Mutations in a helical minibinder against a rubrerythrin diiron-binding domain

A glycine, with no side chain to cover its backbone, lay amid the helices that formed the binding site on the target, a rubrerythrin diiron-binding domain-containing protein from an Elusimicrobiota bacterium. The sequence used may represent one domain of that protein. All structures were models, and every gain, loss or preservation of binding was assessed by computation rather than measured.

Target sequence: MPPTTGAPLTCRISDRYPHMDPKQLIQQLVNEESGDVSLYAREAELFARKIVDGRRIAETFSRFSAEEASHLKVLSAIAGGDVSIKRREIGVGSSLTLALKVHEERESDSIRLYNDLSASLEDQAHKIMLKGVIDQEKSHLETIRKYLKAIRASKREE

Starting binder, 63 residues: MTKKERRKKIKVIEAGFDFAEYLMTLALSMKDVDNGIKTFKIGIKMTKDLSKLIANGEVSDEE

The glycine, target G132, sat beside the target's nonpolar I128, M129 and V133. In the starting model, the binder's first helix placed F19 against this region and extended along target S70, E67 and R63. Its second helix laid I42, M46, D49, L50 and L53 along the target helix containing G132. Each candidate carried mutations in the binder and was compared with the parent, meaning the best design at that point.

(1) Y22H with N35L was predicted to impair binding severely. In the parent, Y22 on the first helix rested against target S70, while N35 on the second only grazed target S139 and T143. Histidine offers a smaller ring, and leucine cannot hydrogen-bond with those hydroxyl-bearing neighbors. Either could have mattered, but the candidate could not be placed reliably on the target, so its contacts were unknown.

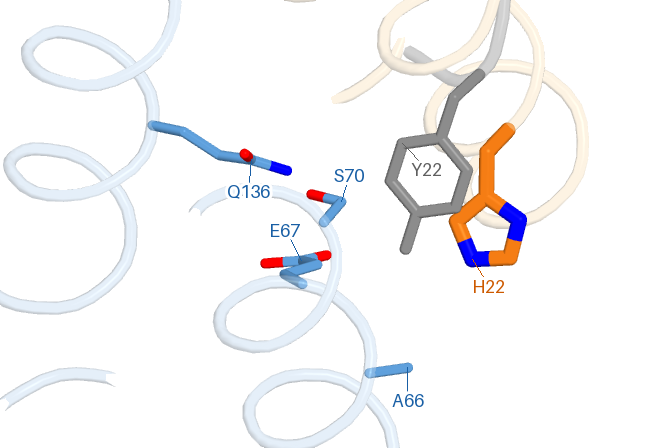
Y22H, overlaid on the parent's pose, near target A66, E67, S70 and Q136, with the old side chain gray, the new one orange and target residues blue. Here and below, any dashes link polar atoms that lie close in one sampled model; some don't hold up in repeat predictions, and the text doesn't count them.

(2) Combining V12W and Y22S, both on the first helix, greatly impaired predicted binding. Tryptophan kept the valine's contact with target H126 and also reached target D123, but serine no longer held target S70. Farther away, binder M46 lost contact with target I128. The bulky indole may have shifted the binder, or the missing tyrosine ring may have left it poorly supported.

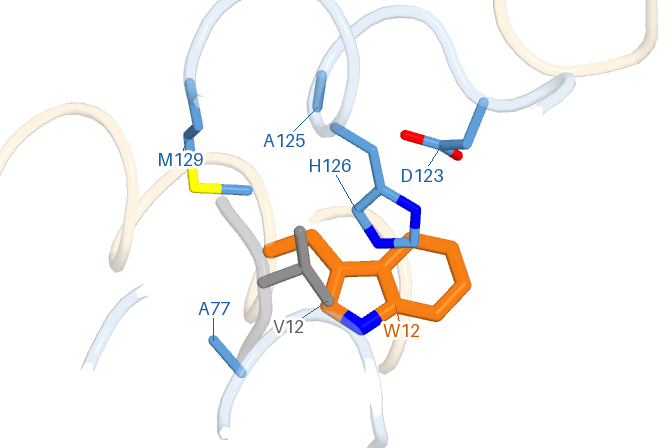
V12W with target A77, D123, A125, H126 and M129.

(3) For K38E with I42A, the prediction was a large impairment of binding. On the second helix, I42 had covered target G132 and D135, and K38 had lightly touched target E142. Neither replacement kept a steady contact, and binder M46 came away from target I128 and M129. Alanine was probably too short to reach the glycine, while glutamate would bring a negative charge toward an acidic target residue.

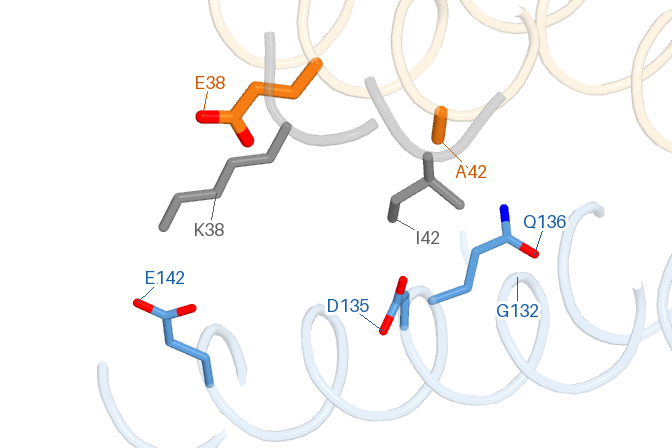
I42A and K38E with target G132, D135, Q136 and E142.

(4) D49N and L50V together were predicted to impair binding heavily. Both second-helix residues had lain against target I128, and L50 also met target A125. No dependable pose emerged for the candidate. Asparagine removes a charge with little change in size, whereas valine shortens the side chain and is less favorable in a helix, so loss of nonpolar packing was a plausible but unproven cause.

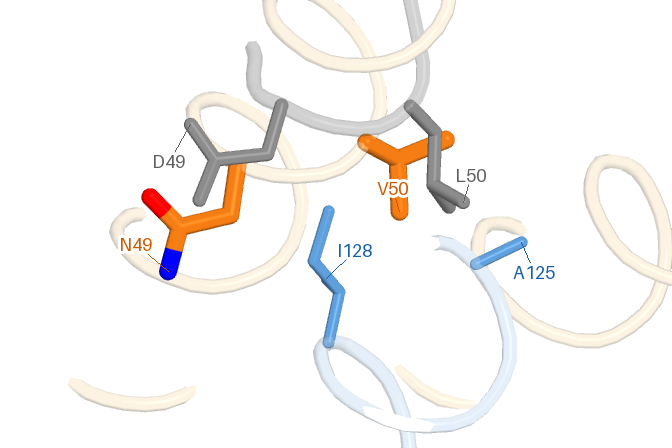
L50V and D49N with target A125 and I128.

(5) The first-helix mutations K9Y, V12M and A15G gave a steep fall in predicted binding. The parent's K9 formed a salt bridge with target D123, V12 contacted target H126, and A15 brushed target A77 and M129. Tyrosine cannot supply the positive charge, methionine is longer and more flexible than valine, and glycine tends to loosen helices. With the binding pose unresolved, these effects could not be separated.

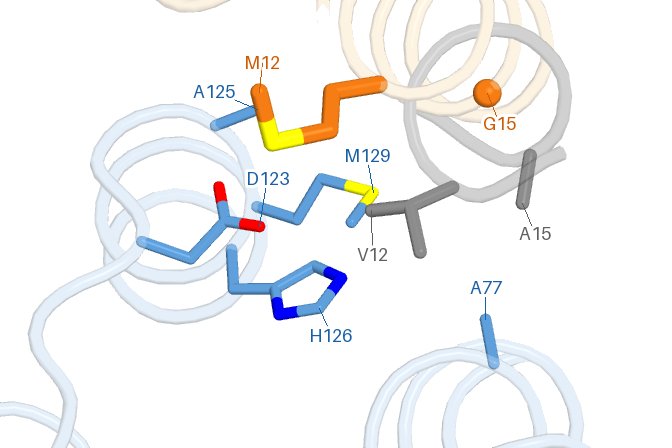
V12M and A15G with target A77, D123, A125, H126 and M129.

(6) K9L, Y22V and L23Y were jointly predicted to impair binding by a wide margin. These first-helix positions had supplied the salt bridge to target D123 and the packing against target S70 and Q136, respectively. The candidate lacked a trustworthy pose. It had lost a charge at position 9 and a ring at 22, and the new ring at 23 may have crowded a space that accommodated leucine.

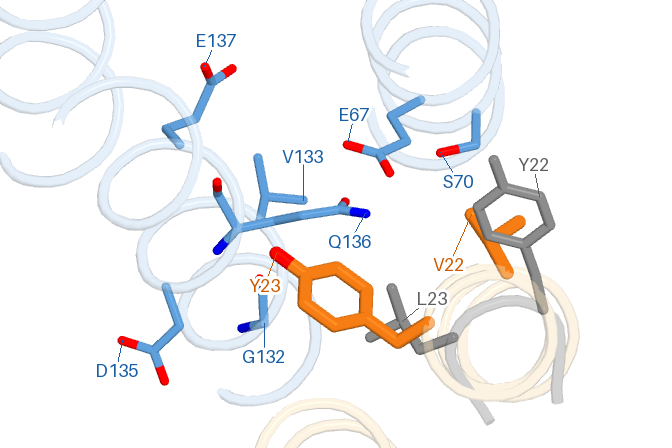
L23Y and Y22V, overlaid on the parent's pose, near target E67, S70, G132, V133 and Q136.

(7) With L26I, D32E and L53K, predicted binding was sharply impaired. L26 on the first helix had lain across target R63 and E67, L53 on the second had covered target Q124, A125 and I128, and the loop residue D32 had no stable partner. The candidate's placement was uncertain. Lysine would introduce charge at a largely nonpolar patch, and isoleucine would move the side-chain branch closer to the backbone, either of which could disturb the fit.

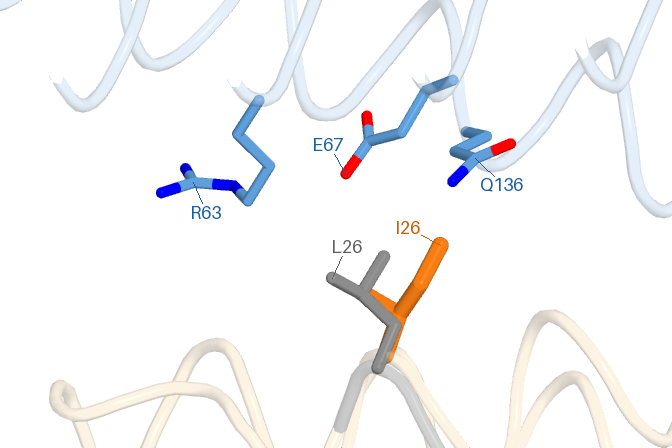
L26I, overlaid on the parent's pose, near target R63, E67 and Q136.

(8) F19Y with M24L was predicted to improve binding, and this candidate became the parent. F19 had packed against target H71, V74, G132 and V133. Tyrosine retained the contacts with V74, G132 and V133, and it added a hydrogen bond to target Q136, a polar partner beside the nonpolar patch. Position 24, also on the first helix, made no lasting target contact as either residue. The hydrogen bond was the visible gain, but leucine could have helped through the binder's own fold, so neither mutation could be credited alone.

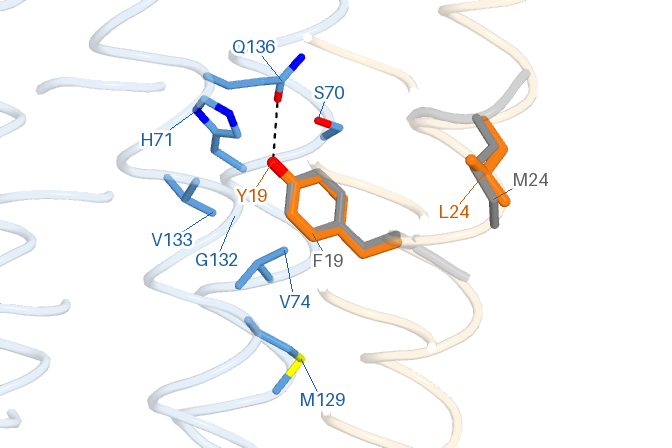
F19Y and M24L with target S70, H71, V74, G132, V133 and Q136.

(9) S51I and V59L left predicted binding essentially unchanged. Neither position 51 on the second helix nor position 59 in the binder's tail engaged the target steadily, before or after mutation. The added nonpolar bulk apparently found nothing on the target to cover, and the parent was retained.

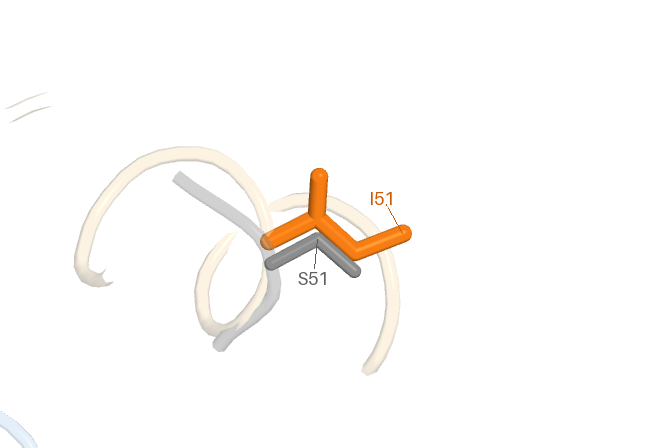
S51I, with no target residue close enough to be drawn.

(10) The pair A15G and L53F was predicted to impair binding substantially. A15 had made only glancing contact with target A77 and M129, whereas L53 sat against target Q124, A125 and I128. No reliable complex was obtained. Phenylalanine preserves nonpolar character but may have been the wrong shape. Glycine at 15, shared with candidate 5, could equally have weakened the first helix.

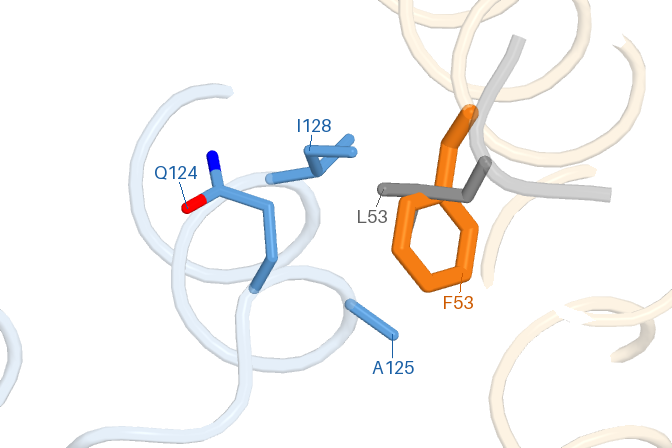
L53F with target Q124, A125 and I128.

(11) N35E with M46I improved predicted binding, and both second-helix mutations were carried forward. Where asparagine had only skimmed target S139 and T143, the longer glutamate formed a hydrogen bond with S139. Isoleucine kept the methionine's packing on target I128 and G132 but gave up target M129. A carboxylate is a good acceptor for a serine hydroxyl, and a less flexible side chain may have suited the surface by the glycine, although the individual contributions were not isolated.

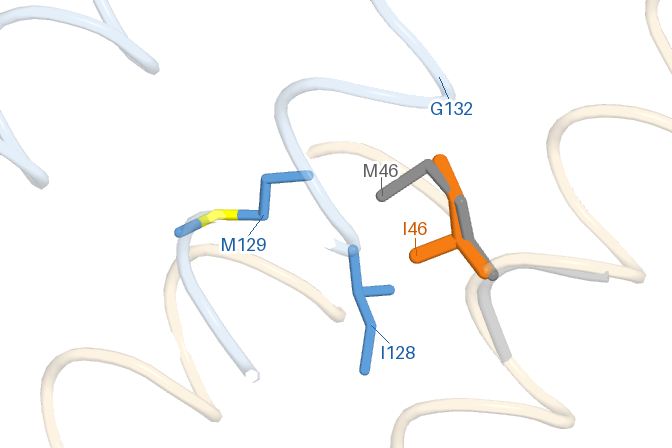
M46I with target I128, M129 and G132.

(12) A large impairment of binding was predicted for Y22N with D49I. Asparagine scarcely reached target S70, against which tyrosine had packed. Isoleucine at 49 contacted target I128, as aspartate had, but binder I46 lost its hold on target G132. Every candidate so far that replaced Y22 had fared badly, suggesting a need for its large ring, though each also carried another mutation.

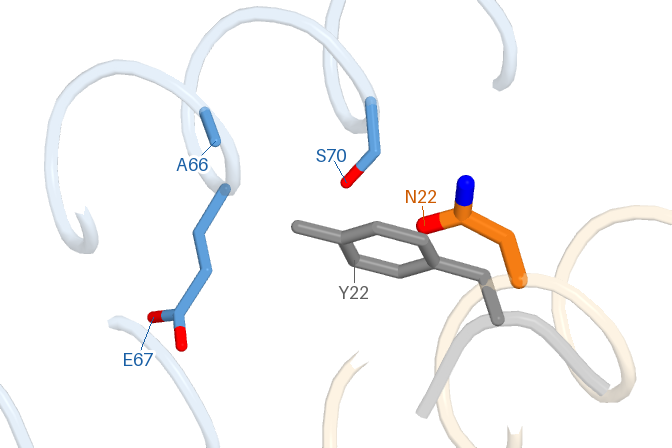
Y22N with target A66, E67 and S70.

(13) V12T and L50V were predicted to impair binding, clearly but less drastically than the earlier losses. Threonine kept target H126 and added target A125, and binder A15 settled against target M129. Valine at 50 retained target I128 but no longer reached A125. The new contacts evidently did not compensate, perhaps because position 50 needed the length of leucine, as candidate 4 had also suggested, or because a hydroxyl was unfavorable at position 12.

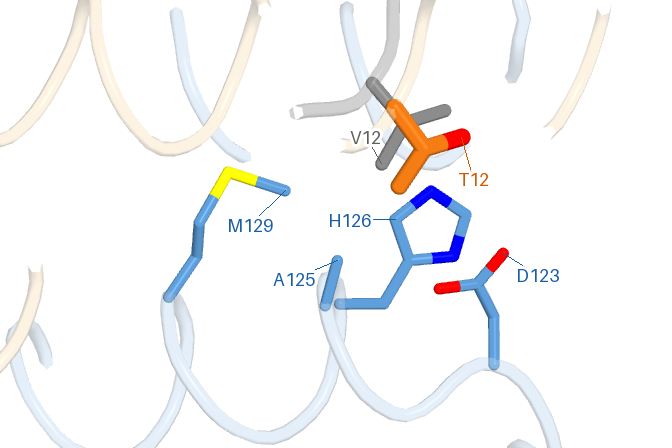
V12T with target D123, A125, H126 and M129.

(14) M30Q with L53K strongly impaired predicted binding. In the parent, M30 in the loop between the helices leaned on target R63, and L53 contacted target Q124 and A125. Both replacements exchanged a nonpolar side chain for a polar one, and the candidate found no convincing pose. Together with candidates 7 and 10, this hinted that position 53 preferred a medium-sized aliphatic residue.

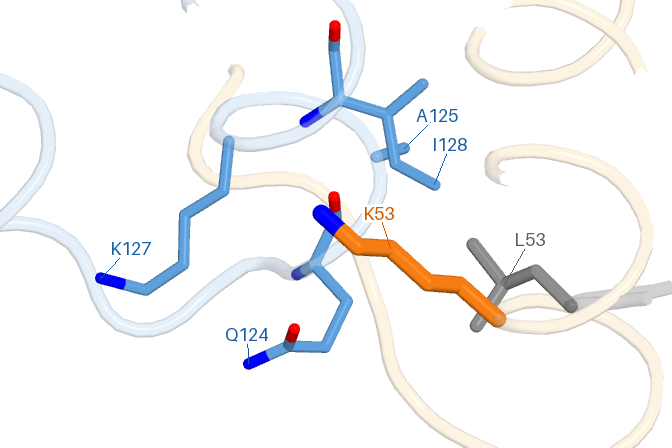
L53K, overlaid on the parent's pose, near target Q124, A125, K127 and I128.

(15) For A15M with Y19F, binding was predicted to stay about the same, and the parent was kept. Methionine packed against target A77, which alanine had hardly reached. Phenylalanine preserved the contacts with target V74, G132 and V133 but lost the contact with H71 and the hydrogen bond to Q136. A gain at one position may have offset a loss at the other, or both changes may have mattered little.

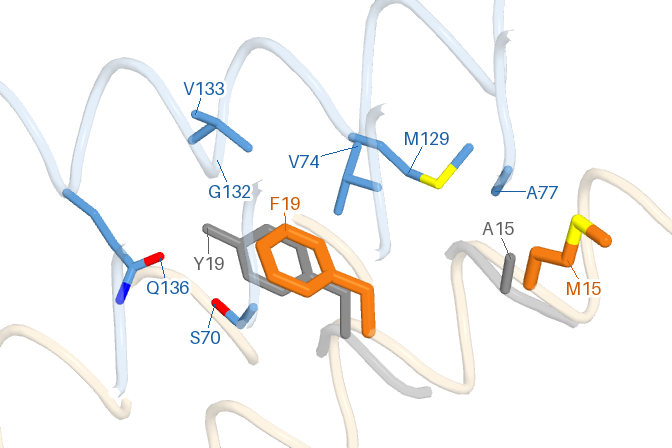
Y19F and A15M with target V74, A77, M129, G132, V133 and Q136.

(16) Y19N and L23G together caused a major impairment of predicted binding. Y19 had spanned target H71, V74, G132 and V133 and hydrogen-bonded to target Q136, on which L23 also rested. The model could no longer position the binder with confidence. Asparagine can form hydrogen bonds but cannot cover the area of a ring, and glycine removes the leucine side chain entirely, so the center of the interface was probably left underpacked.

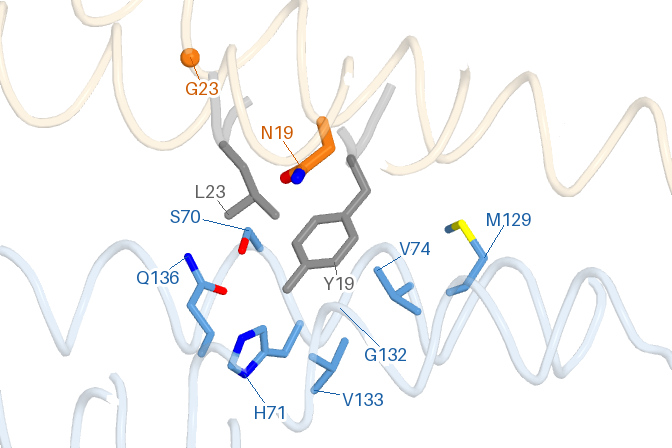
Y19N and L23G with target H71, V74, G132, V133 and Q136.

(17) L26F with I46E was predicted to impair binding markedly. L26 had packed against target E67, and I46 against target I128 and G132. The candidate's pose was indeterminate. Burying a carboxylate against isoleucine and glycine would be costly, since neither offers a compensating charge, although the larger ring at position 26 may also have interfered.

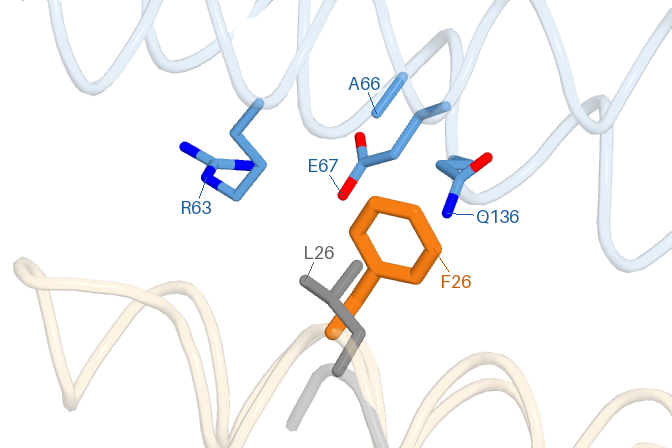
L26F with target R63, A66, E67 and Q136.

(18) Y19F with S51I produced no appreciable change in predicted binding, and neither was adopted. Phenylalanine again held target V74, G132 and V133 without the H71 contact or the Q136 hydrogen bond, while position 51 stayed out of the interface. Because S51I had also appeared in the neutral candidate 9, the result suggested that the ring at 19 mattered more than its hydroxyl. It also cautioned against attributing the gain in candidate 8 to that hydrogen bond.

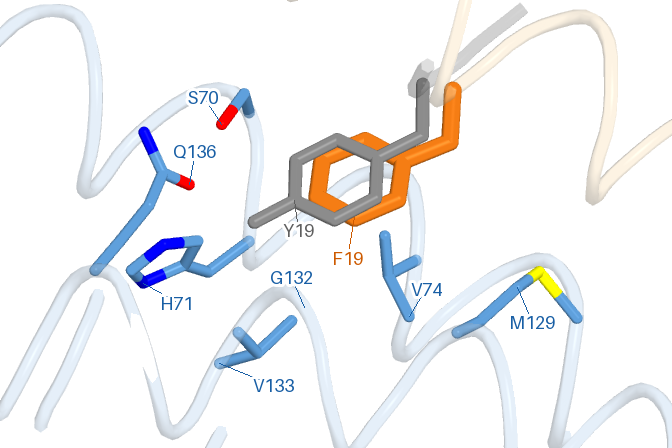
Y19F with target H71, V74, G132, V133 and Q136.

(19) E14L, I44L and V59L were together predicted to improve binding, and all were retained. None of these positions, on the first helix, second helix and tail respectively, contacted the target steadily before or after. The only new interaction brought binder E58 near target D123, a like-charge pairing that would ordinarily be unfavorable. The contacts therefore did not explain the gain. Leucine's preference for helices may have stabilized the binder's fold.

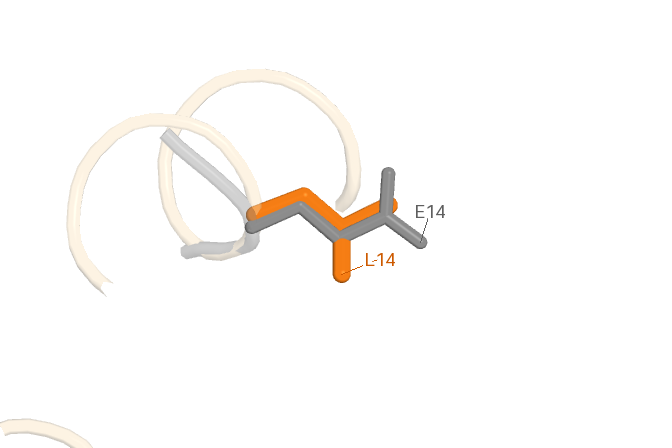
E14L, with no target residue near enough to be shown.

Candidate 19 was the best design overall, carrying E14L, F19Y, M24L, N35E, I44L, M46I and V59L. It was predicted to bind far better than the starting design, with a confidently modelled interface.

Final binder: MTKKERRKKIKVILAGFDYAEYLLTLALSMKDVDEGIKTFKIGLKITKDLSKLIANGELSDEE

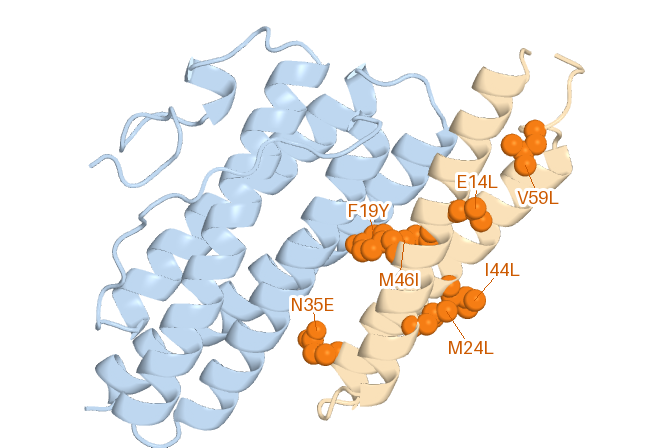
The whole final complex, with the target pale blue, the binder pale orange and side chains that differ from the start shown as orange spheres.

The predictions favored a binder that covered the surface around target G132 with closely fitting, largely nonpolar side chains. An aromatic ring at binder position 19, either tyrosine or phenylalanine, lay over target V74, G132 and V133, flanked by Y22 on target S70 and L23 on target Q136. On the second helix, I42 and I46 covered target G132, while I46, D49, L50 and L53 lined the stretch from target Q124 to I128. Binder V12 on target H126, and binder L26 and M30 near target R63, extended the packing.

Polar partners were favored at the rim, where the final model paired binder E35 with target S139, binder K38 with target E142 and binder K31 with target E59. Since mutations were always tested in combination, the preferences at single positions remained inferences. The predictions argued against smaller residues at binder positions 19, 22, 42 and 50, glycine at 15 or 23, charge at 46 or 53, an acid facing target E142, and bulky rings at 12, 23, 26 or 53.